# Nanobody interface on the arginine–tRNA ligase helices

A tyrosine stands at the middle of this site, with arginines lining the helices around it. It offers a binder a broad aromatic ring, while its neighbors offer positive charge. The target is a bacterial arginine–tRNA ligase, possibly one domain of it, from the enzyme family that loads arginine onto its tRNA. The binder is a nanobody. Structures and binding effects are both computed, the latter from a model's own estimate of the interface; nothing here is measured.

Target sequence: MLALVGDTAPYLQYAYSRIRSVFRRAGTAARPDAPVLLTEPAERALAIELLGFAAVVAEVEWSLEFHRLAGYLHRLATTFSAFYERCPVLRAPDELRESRLLLAELTARTLRHGLHLLGIRTVRRM

Starting nanobody: QVQLQESGGGLVQAGGSLRLSCAASGSVSSDDDMGWYRQAPGKQREFVAISKDEELYYAGSVKGRFTISRDNAKNTVYLQMNSLEPEDTAVYYCNVDPDFRMYWGQGTQVTVSA

Backbone model:
């Protein structure tokens, strides 16, 4: 269990840093009230993974199987990378770009929250 | 529009060392993330080491044994691999990742015999 978490942590920290780079390049923050537009399969897949966080945390709270949380976060990061490759964010039309930036922000927050629960710090520089 | 050429792979006994190189050409910038992933037979490609914004990220399984370094003047990234173990056997892929548009090399085989 601890070995699995240790092998996963640097990748999750890198994934978080990559998402922060998106916002640095965009020069803006996500609008928290932006409408969510799921026009592509990769967007729907990411949204579904994001919705799973609360259930995973609740389950881990009872089971104390923290490797399940680490596994979820790894899957989320992988799903985000697939989404970002297939669904241009910064070049998308206004409403779609706002939606995709919101999905990116939600992913970053979920990764940060999940890493915090695992006792793993997220830092701007490693 | 981006071309990546890996070199330095080969066969080595456990405990040995190899140094991988990857030269990038085309539309690349010194600001673009560069790094190494690997894929063993029947497994998914996995992260090994990344150079991003002068920060270095290592997979836990290679930290302390592998060192990534970068020569921005040549757009070249290196992976020094020490204390190699049979579990390090894989095809190693160079990666340039400008804004999540991932470019991959053809890969170089590293085989570590017991």
């Amino acid at each position: 269990m601890l070995a699995l978490v240790g092998d996963t942590a640097p990748y999750l920290q890198y994934a978080y840093s990559r998402i922060r780079s998106v916002f640095r390049r965009a020069g803006t923050a996500a609008r928290p009230d932006a409408p969510v537009l799921l026009t592509e399969p990769a967007e729907r897949a990411l949204a579904i993974e994001l919705l799973g966080f609360a259930a995973v945390v609740a389950e881990v709270e009872w089971s104390l199987e923290f490797h399940r949380l680490a596994g979820y976060l790894h899957r989320l990061a992988t799903t985000f990378s697939a989404f970002y490759e297939r669904c241009p964010v910064l070049r998308a039309p206004d409403e779609l770009r706002e939606s995709r930036l919101l999905l990116a922000e939600l992913t970053a927050r979920t990764l940060r929250h999940g890493l915090h629960l695992l006792g793993i710090r997220t830092v701007r520089r490693m | 529009q981006v071309q990546l050429q890996e070199s330095g792979g080969g066969l080595v006994q456990a405990g040995g060392s190899l140094r991988l190189s990857c030269a990038a050409s085309g539309s690349v910038s010194s600001d673009d993330d560069m790094g190494w992933y690997r894929q063993a037979p029947g497994k998914q490609r996995e992260f090994v080491a990344i150079s991003k914004d002068e920060e270095l990220y290592y997979a836990g399984s290679v930290k302390g044994r592998f060192t990534i370094s970068r020569d921005n003047a040549k757009n070249t990234v290196y992976l020094q691999m020490n204390s190699l173990e049979p579990e390090d056997t894989a095809v190693y892929y160079c990666n340039v990742d400008p804004d999540f548009r991932m470019y991959w090399g053809q890969g170089t085989q590293v085989t570590v015999s017991a």

Residues are numbered sequentially along each chain, not by an antibody scheme. The central tyrosine is the target's Tyr14. In the starting design, the binder's Asp33 hydrogen-bonds to it, and Ile50, Lys52 and Tyr57 pack against it. Three binder aspartates form salt bridges with target arginines: Asp53 with Arg24, Asp97 with Arg18, and Asp99 with Arg25. The binder's Phe100 lies against the target's Arg18, Val22, Phe80 and Tyr84. Each design below is compared with the working design, meaning the best one so far.

## CDR3 and CDR2 around Tyr14 and Arg18

As a result of p.Asp97Arg, affinity is predicted to decrease sharply, and the working design stays as it is. Asp97, in CDR3, forms a salt bridge with the target's Arg18. With arginine there, the model finds no placement it trusts, so no new contacts can be read. A likely reason is charge: attraction to Arg18 becomes repulsion.

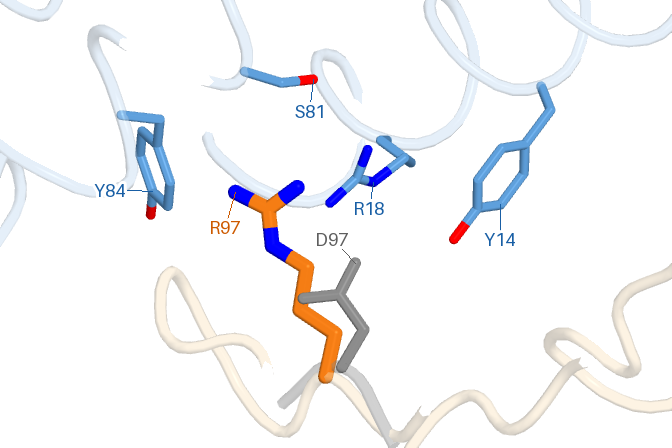
Close-up of p.Asp97Arg laid onto the earlier design's pose, with the old side chain in gray, the new one in orange, and the target's Tyr14, Arg18, Ser81 and Tyr84 in blue. In every panel, a dashed line is a polar contact in that particular model; the discussion ignores those that don't recur across predictions.

So here's the deal with the p.Ile50Gly variant: it is predicted to bind the target much worse, and it is not carried forward. Ile50, in CDR2, packs on the target's Tyr14. The glycine version has no reliably modelled pose. Glycine has no side chain to cover the ring, which probably leaves a gap at the center of the site.

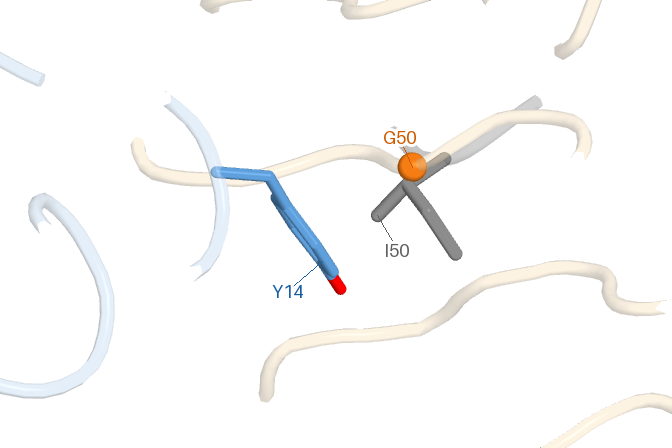
Close-up of p.Ile50Gly beside the target's Tyr14.

Predicted binding change for p.Lys52Thr: a large decrease, so the working design is kept. Lys52, also in CDR2, packs on the target's Tyr14 and Ser17 and hydrogen-bonds to Ser21, despite sitting near the like-charged Arg24. The threonine variant gives no dependable interface to compare. Threonine is much shorter, so it may not span the same set of contacts.

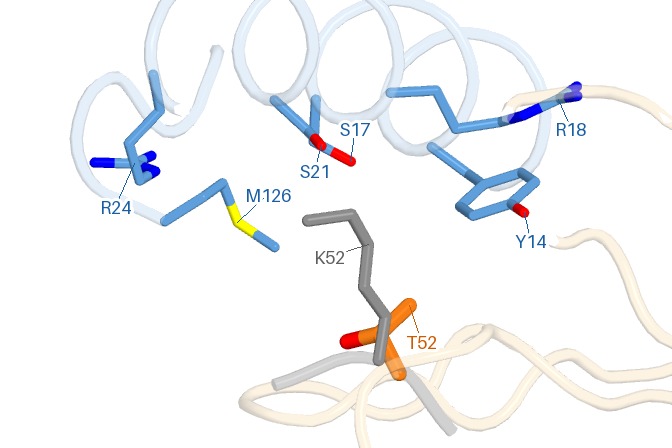
Close-up of p.Lys52Thr, with the target's Tyr14, Ser17, Arg18, Ser21, Arg24 and Met126.

## Paired changes across CDR2 and CDR3

Grafting p.Tyr57Glu and p.Phe100Tyr onto the working design is predicted to loosen its grip on the target badly, and neither mutation is kept. Tyr57 packs on the target's Gln13, Tyr14 and Met126; Phe100 packs on Arg18, Val22, Phe80 and Tyr84. The model cannot settle where either replacement goes. Both mutations add polarity to packed positions, which may be costly, but the pair cannot be split into separate effects.

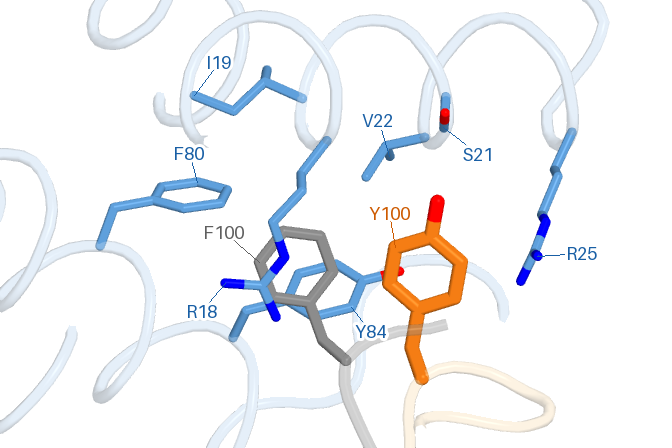
Close-up of p.Phe100Tyr laid onto the earlier design's pose, with the target's Arg18, Ile19, Ser21, Val22, Arg25, Phe80 and Tyr84.

Owing to p.Asp99Ile, the complex is predicted to weaken, and the working design is retained. Asp99, in CDR3, has a salt bridge with the target's Arg25. Isoleucine instead packs on the target's Ser21, Val22 and Arg25, while the binder's Tyr57 loses its packing on Met126. The new greasy contact probably does not repay the lost charge pairing.

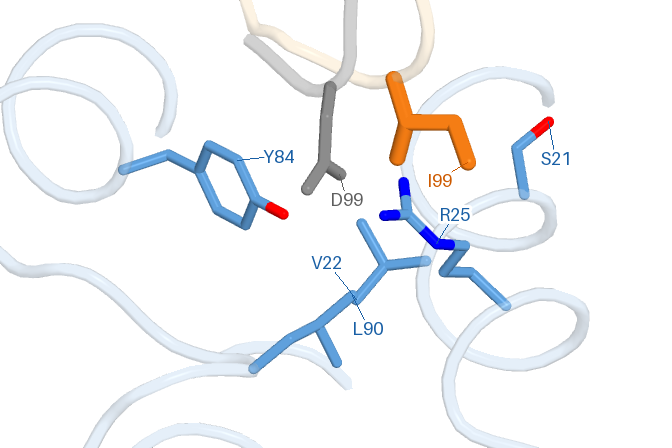
Close-up of p.Asp99Ile, with the target's Ser21, Val22, Arg25, Tyr84 and Leu90.

As a result of p.Asp99Trp and p.Phe100His together, affinity is predicted to fall steeply; the working design does not change. The starting pair brings a salt bridge to the target's Arg25 and packing on Arg18, Val22, Phe80 and Tyr84. Neither new side chain has a trustworthy position in the model. Tryptophan is bulky and cannot replace aspartate's negative charge, a plausible part of the problem, though histidine's share is unknown.

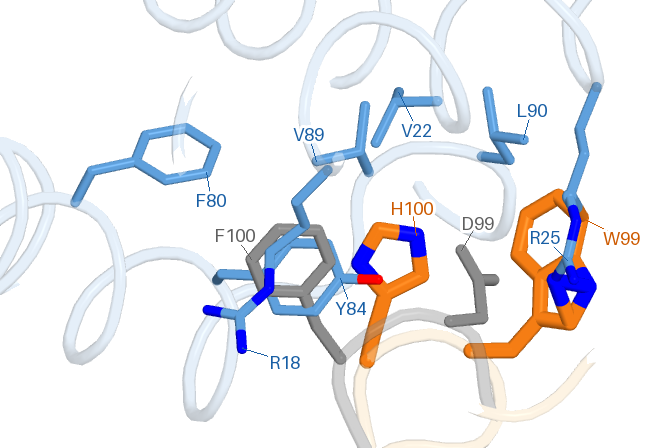
Close-up of p.Phe100His and p.Asp99Trp, with the target's Arg18, Val22, Arg25, Phe80, Tyr84, Val89 and Leu90.

So here's the deal with the p.Asp53Pro and p.Tyr57Arg variant: it is predicted to bind the target far worse, and it is set aside. Asp53, in CDR2, pairs with the target's Arg24, while Tyr57 packs on Gln13, Tyr14 and Met126. The modelled interface is too uncertain to show what replaces these contacts. Together the mutations remove a negative charge and add a positive one near an arginine-rich surface, which likely hurts.

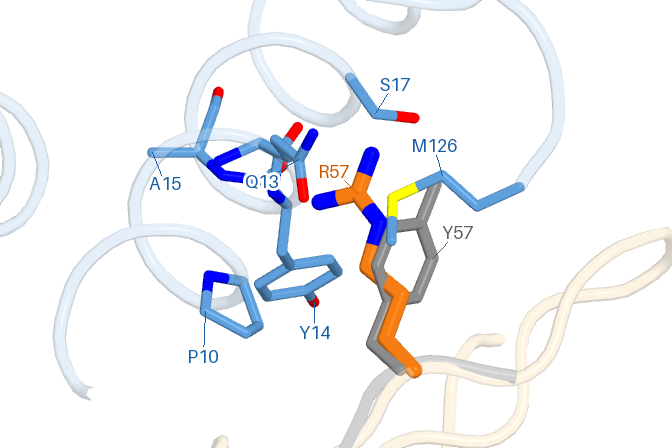
Close-up of p.Tyr57Arg laid onto the earlier design's pose, with the target's Pro10, Gln13, Tyr14, Ala15, Ser17 and Met126.

Predicted binding change for p.Asp53Gly with p.Phe100Asn: an increase, and this becomes the working design. Gly53 gives up the salt bridge with the target's Arg24 and makes no lasting contact of its own. Asn100 trades Phe100's broad packing for side-chain hydrogen bonds to the backbone of the target's Tyr84 and Val89, and still packs on Tyr84. Nearby, the binder's Asp97 gains a hydrogen bond to and packing on Tyr84, and Asp99's backbone hydrogen-bonds to Arg91. Tyr57 loses Met126. Asparagine's polar side chain plausibly suits exposed backbone, but the two mutations arrive together, so neither can claim the gain.

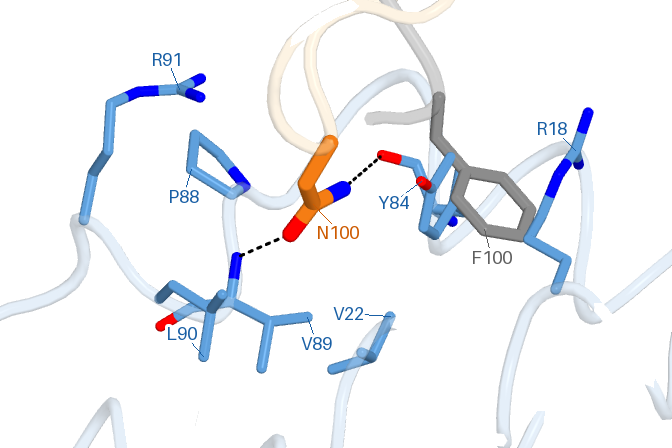
Close-up of p.Phe100Asn, with the target's Arg18, Val22, Tyr84, Pro88, Val89, Leu90 and Arg91.

## Asp97 between Arg18 and Tyr84

Grafting p.Asp97Ile onto the working design is predicted to leave its grip on the target about unchanged, and the mutation is not adopted. Asp97 now has a salt bridge with the target's Arg18 plus a hydrogen bond to and packing on Tyr84. Isoleucine only packs on Arg18. The binder's Met102 also loses Tyr84 and Glu85, and Asp99's backbone loses Arg91. In return, the binder's Lys52 and Glu55 each gain a hydrogen bond to the target's Ser17. Those gains may offset the losses.

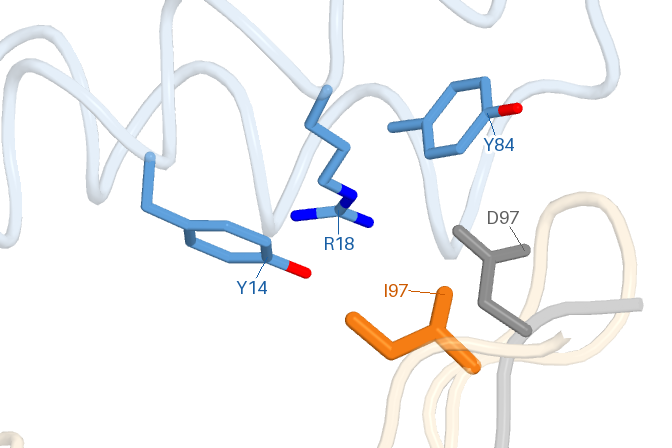
Close-up of p.Asp97Ile, with the target's Tyr14, Arg18 and Tyr84.

## The CDR2 edge and CDR1

Owing to p.Tyr58Leu, the complex is predicted to strengthen, and leucine joins the working design. Position 58 lies at the edge of CDR2, and both side chains only graze the target's Pro10. The one gain is a backbone-to-backbone hydrogen bond between the binder's Gly60 and the target's Asp7. The smaller leucine may let the chain sit closer, but the contacts at 58 itself do not account for the improvement.

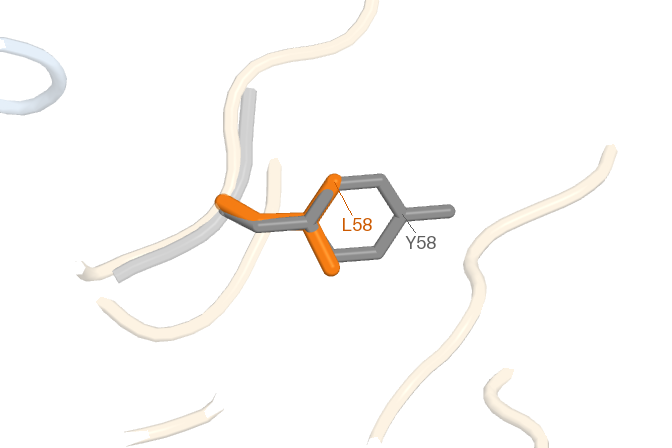
Close-up of p.Tyr58Leu, where no target residue is near enough to be drawn.

As a result of p.Ser29Ala and p.Asp33Pro, affinity is predicted to increase, and both CDR1 mutations are carried forward. Position 29 has no steady contact with the target before or after. Proline at 33 loses Asp33's hydrogen bond to the target's Tyr14 but keeps packing on it. The binder's Asp31 now forms a salt bridge with Arg24, and Asp32 one with Arg25. Phe47 gains packing on Tyr14 as Lys52 loses it. The new charge pairs probably help, though the pair of mutations leaves open which one matters.

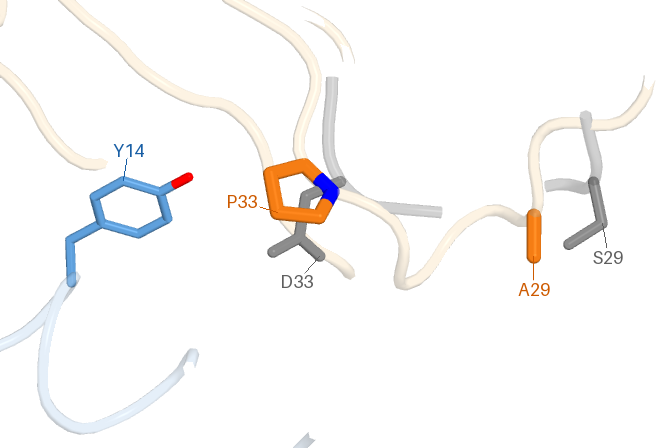
Close-up of p.Asp33Pro and p.Ser29Ala beside the target's Tyr14.

## The CDR3 end and neighboring contacts

So here's the deal with the p.Met102Val variant: it is predicted to bind the target better, and it becomes the working design. Near the end of CDR3, valine packs on the target's Tyr84 and Glu85 just as methionine does. Elsewhere, the binder's Arg45 loses a salt bridge with Glu85, and Phe47 loses its packing on Tyr14. These contacts do not explain the gain.

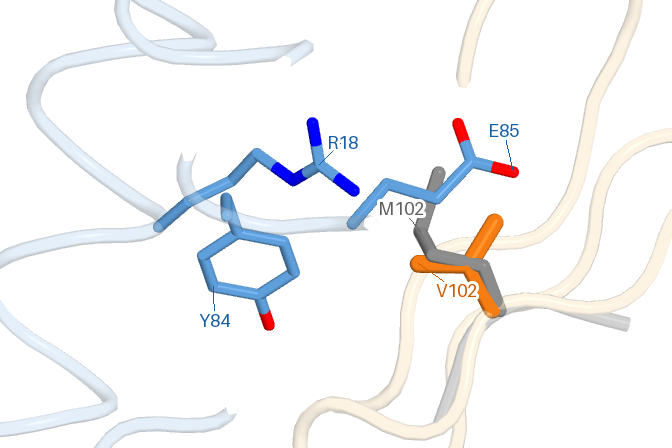
Close-up of p.Met102Val, with the target's Arg18, Tyr84 and Glu85.

Predicted binding change for p.Leu58Ile: essentially none, so leucine stays. Either side chain merely brushes the target's Pro10, although the binder's Tyr57 loses its packing on that proline. Two greasy side chains of similar size would be expected to behave alike here.

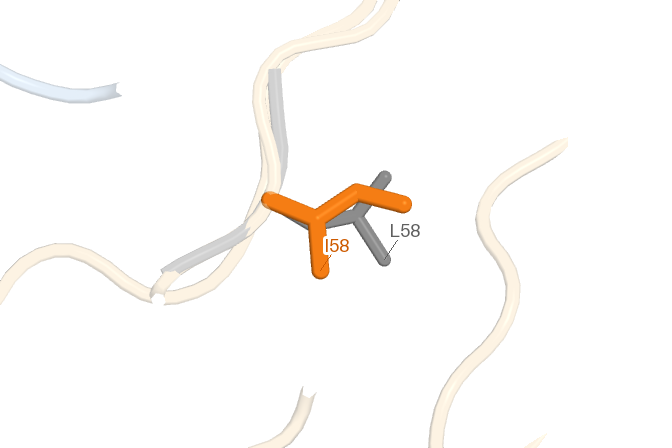
Close-up of p.Leu58Ile, where no target residue is near enough to be drawn.

Grafting p.Asn100Lys onto the working design is predicted to loosen its grip on the target severely, and asparagine is kept. Asn100's side chain hydrogen-bonds to the backbone of the target's Tyr84 and Val89 and packs on Tyr84, while its own backbone hydrogen-bonds to Arg91. Lysine keeps only slight contact with Tyr84 and Arg91. Asp97 loses its contacts with Tyr84, and Asp99's backbone loses Arg91. Placing a positive charge near Arg91 is a likely cause.

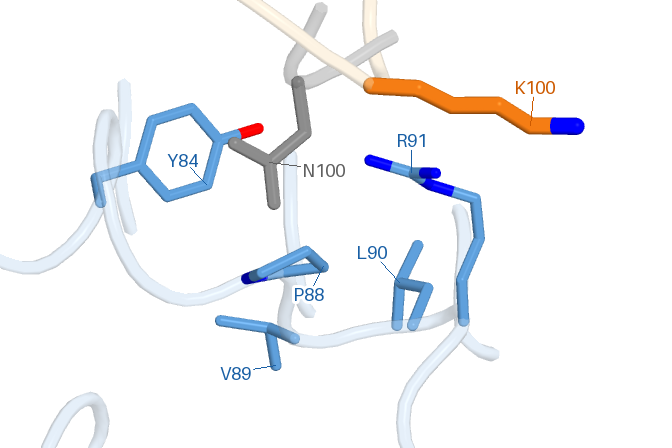
Close-up of p.Asn100Lys, with the target's Tyr84, Pro88, Val89, Leu90 and Arg91.

Owing to p.Ile50His, the complex is predicted to weaken greatly, and isoleucine remains. Histidine still packs on the target's Tyr14. Around it, the binder's Phe47 and Tyr57 lose Pro10, though Phe47 gains Tyr14. Asn100 swaps its bond to the Tyr84 backbone for hydrogen bonds to Arg25 and Tyr84. Histidine is more polar than isoleucine, so it may suit this packed spot less well.

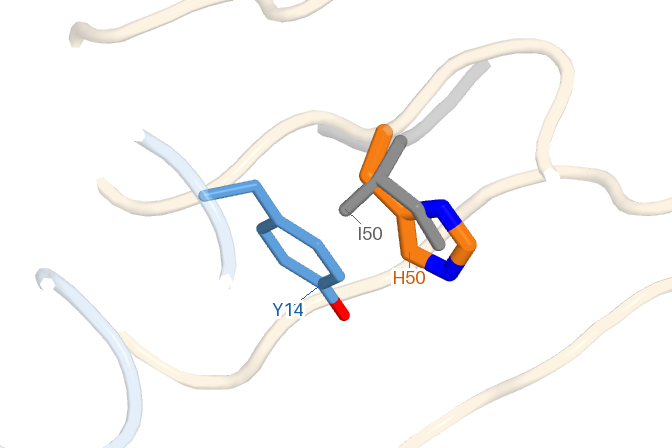
Close-up of p.Ile50His beside the target's Tyr14.

As a result of p.Asp97Phe, affinity is predicted to decrease strongly, and Asp97 stays. The mutation gives up the salt bridge with the target's Arg18 and the hydrogen bond to Tyr84, and the model offers no firm view of what phenylalanine does instead. Because uncharged isoleucine is tolerated here, lost charge alone is a poor explanation; phenylalanine's greater bulk may be the difficulty.

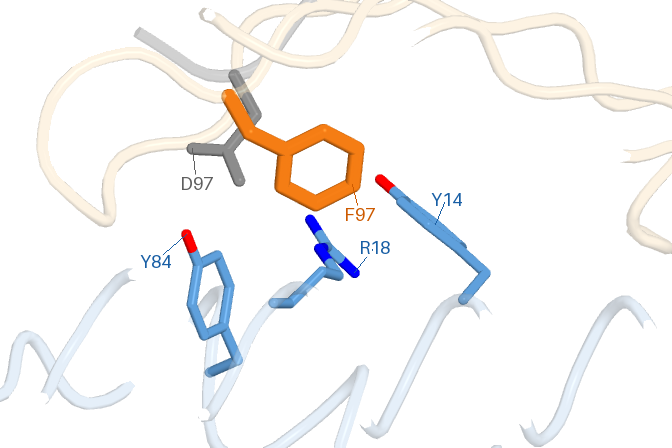
Close-up of p.Asp97Phe laid onto the earlier design's pose, with the target's Tyr14, Arg18 and Tyr84.

The best design overall is the one completed by p.Met102Val. It also carries p.Ser29Ala, p.Asp33Pro, p.Asp53Gly, p.Tyr58Leu and p.Phe100Asn, and is predicted to bind far better than the start.

Final nanobody: QVQLQESGGGLVQAGGSLRLSCAASGSVASDDPMGWYRQAPGKQREFVAISKGEELYLAGSVKGRFTISRDNAKNTVYLQMNSLEPEDTAVYYCNVDPDNRVYWGQGTQVTVSA

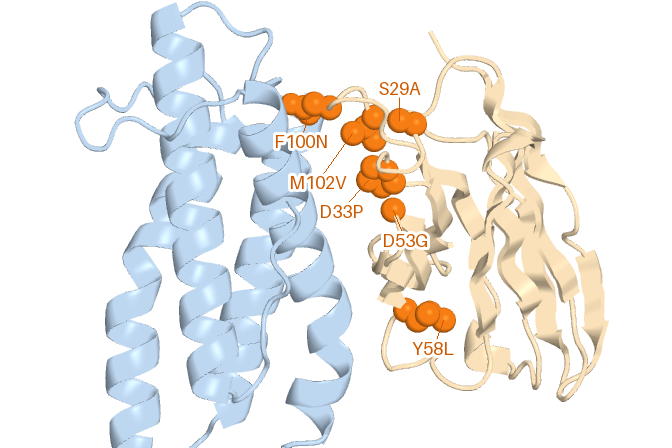
The whole final complex, with the target in pale blue, the binder in pale orange, and side chains that differ from the start as orange spheres.

## What this site wants from a binder

The predictions favor a greasy, mid-sized side chain at binder position 50, against the target's Tyr14: isoleucine outranks both glycine and histidine. They also favor keeping Lys52, whose long side chain reaches Ser17 and Ser21; threonine fares far worse.

Around the arginines, negative charge is the recurring theme. Asp31 and Asp32 reach Arg24 and Arg25 in the final design, Asp97 pairs with Arg18, and Asp99 with Arg25. At 97, isoleucine is about as good as aspartate, but arginine and phenylalanine are not. At 99, isoleucine is worse. Asp53 appears dispensable when glycine comes with Asn100, though its separate effect is untested.

At 100, asparagine is favored for its contacts with the Tyr84 and Val89 backbone, and lysine should be avoided. At 58, leucine and isoleucine do equally well, and leucine improves on tyrosine. Valine at 102 is favored, for reasons the contacts leave unclear. Tyr57 is best left alone: glutamate and arginine appear there only in poor pairs, so the evidence is suggestive rather than clean. The same caution covers the paired CDR1 changes at 29 and 33.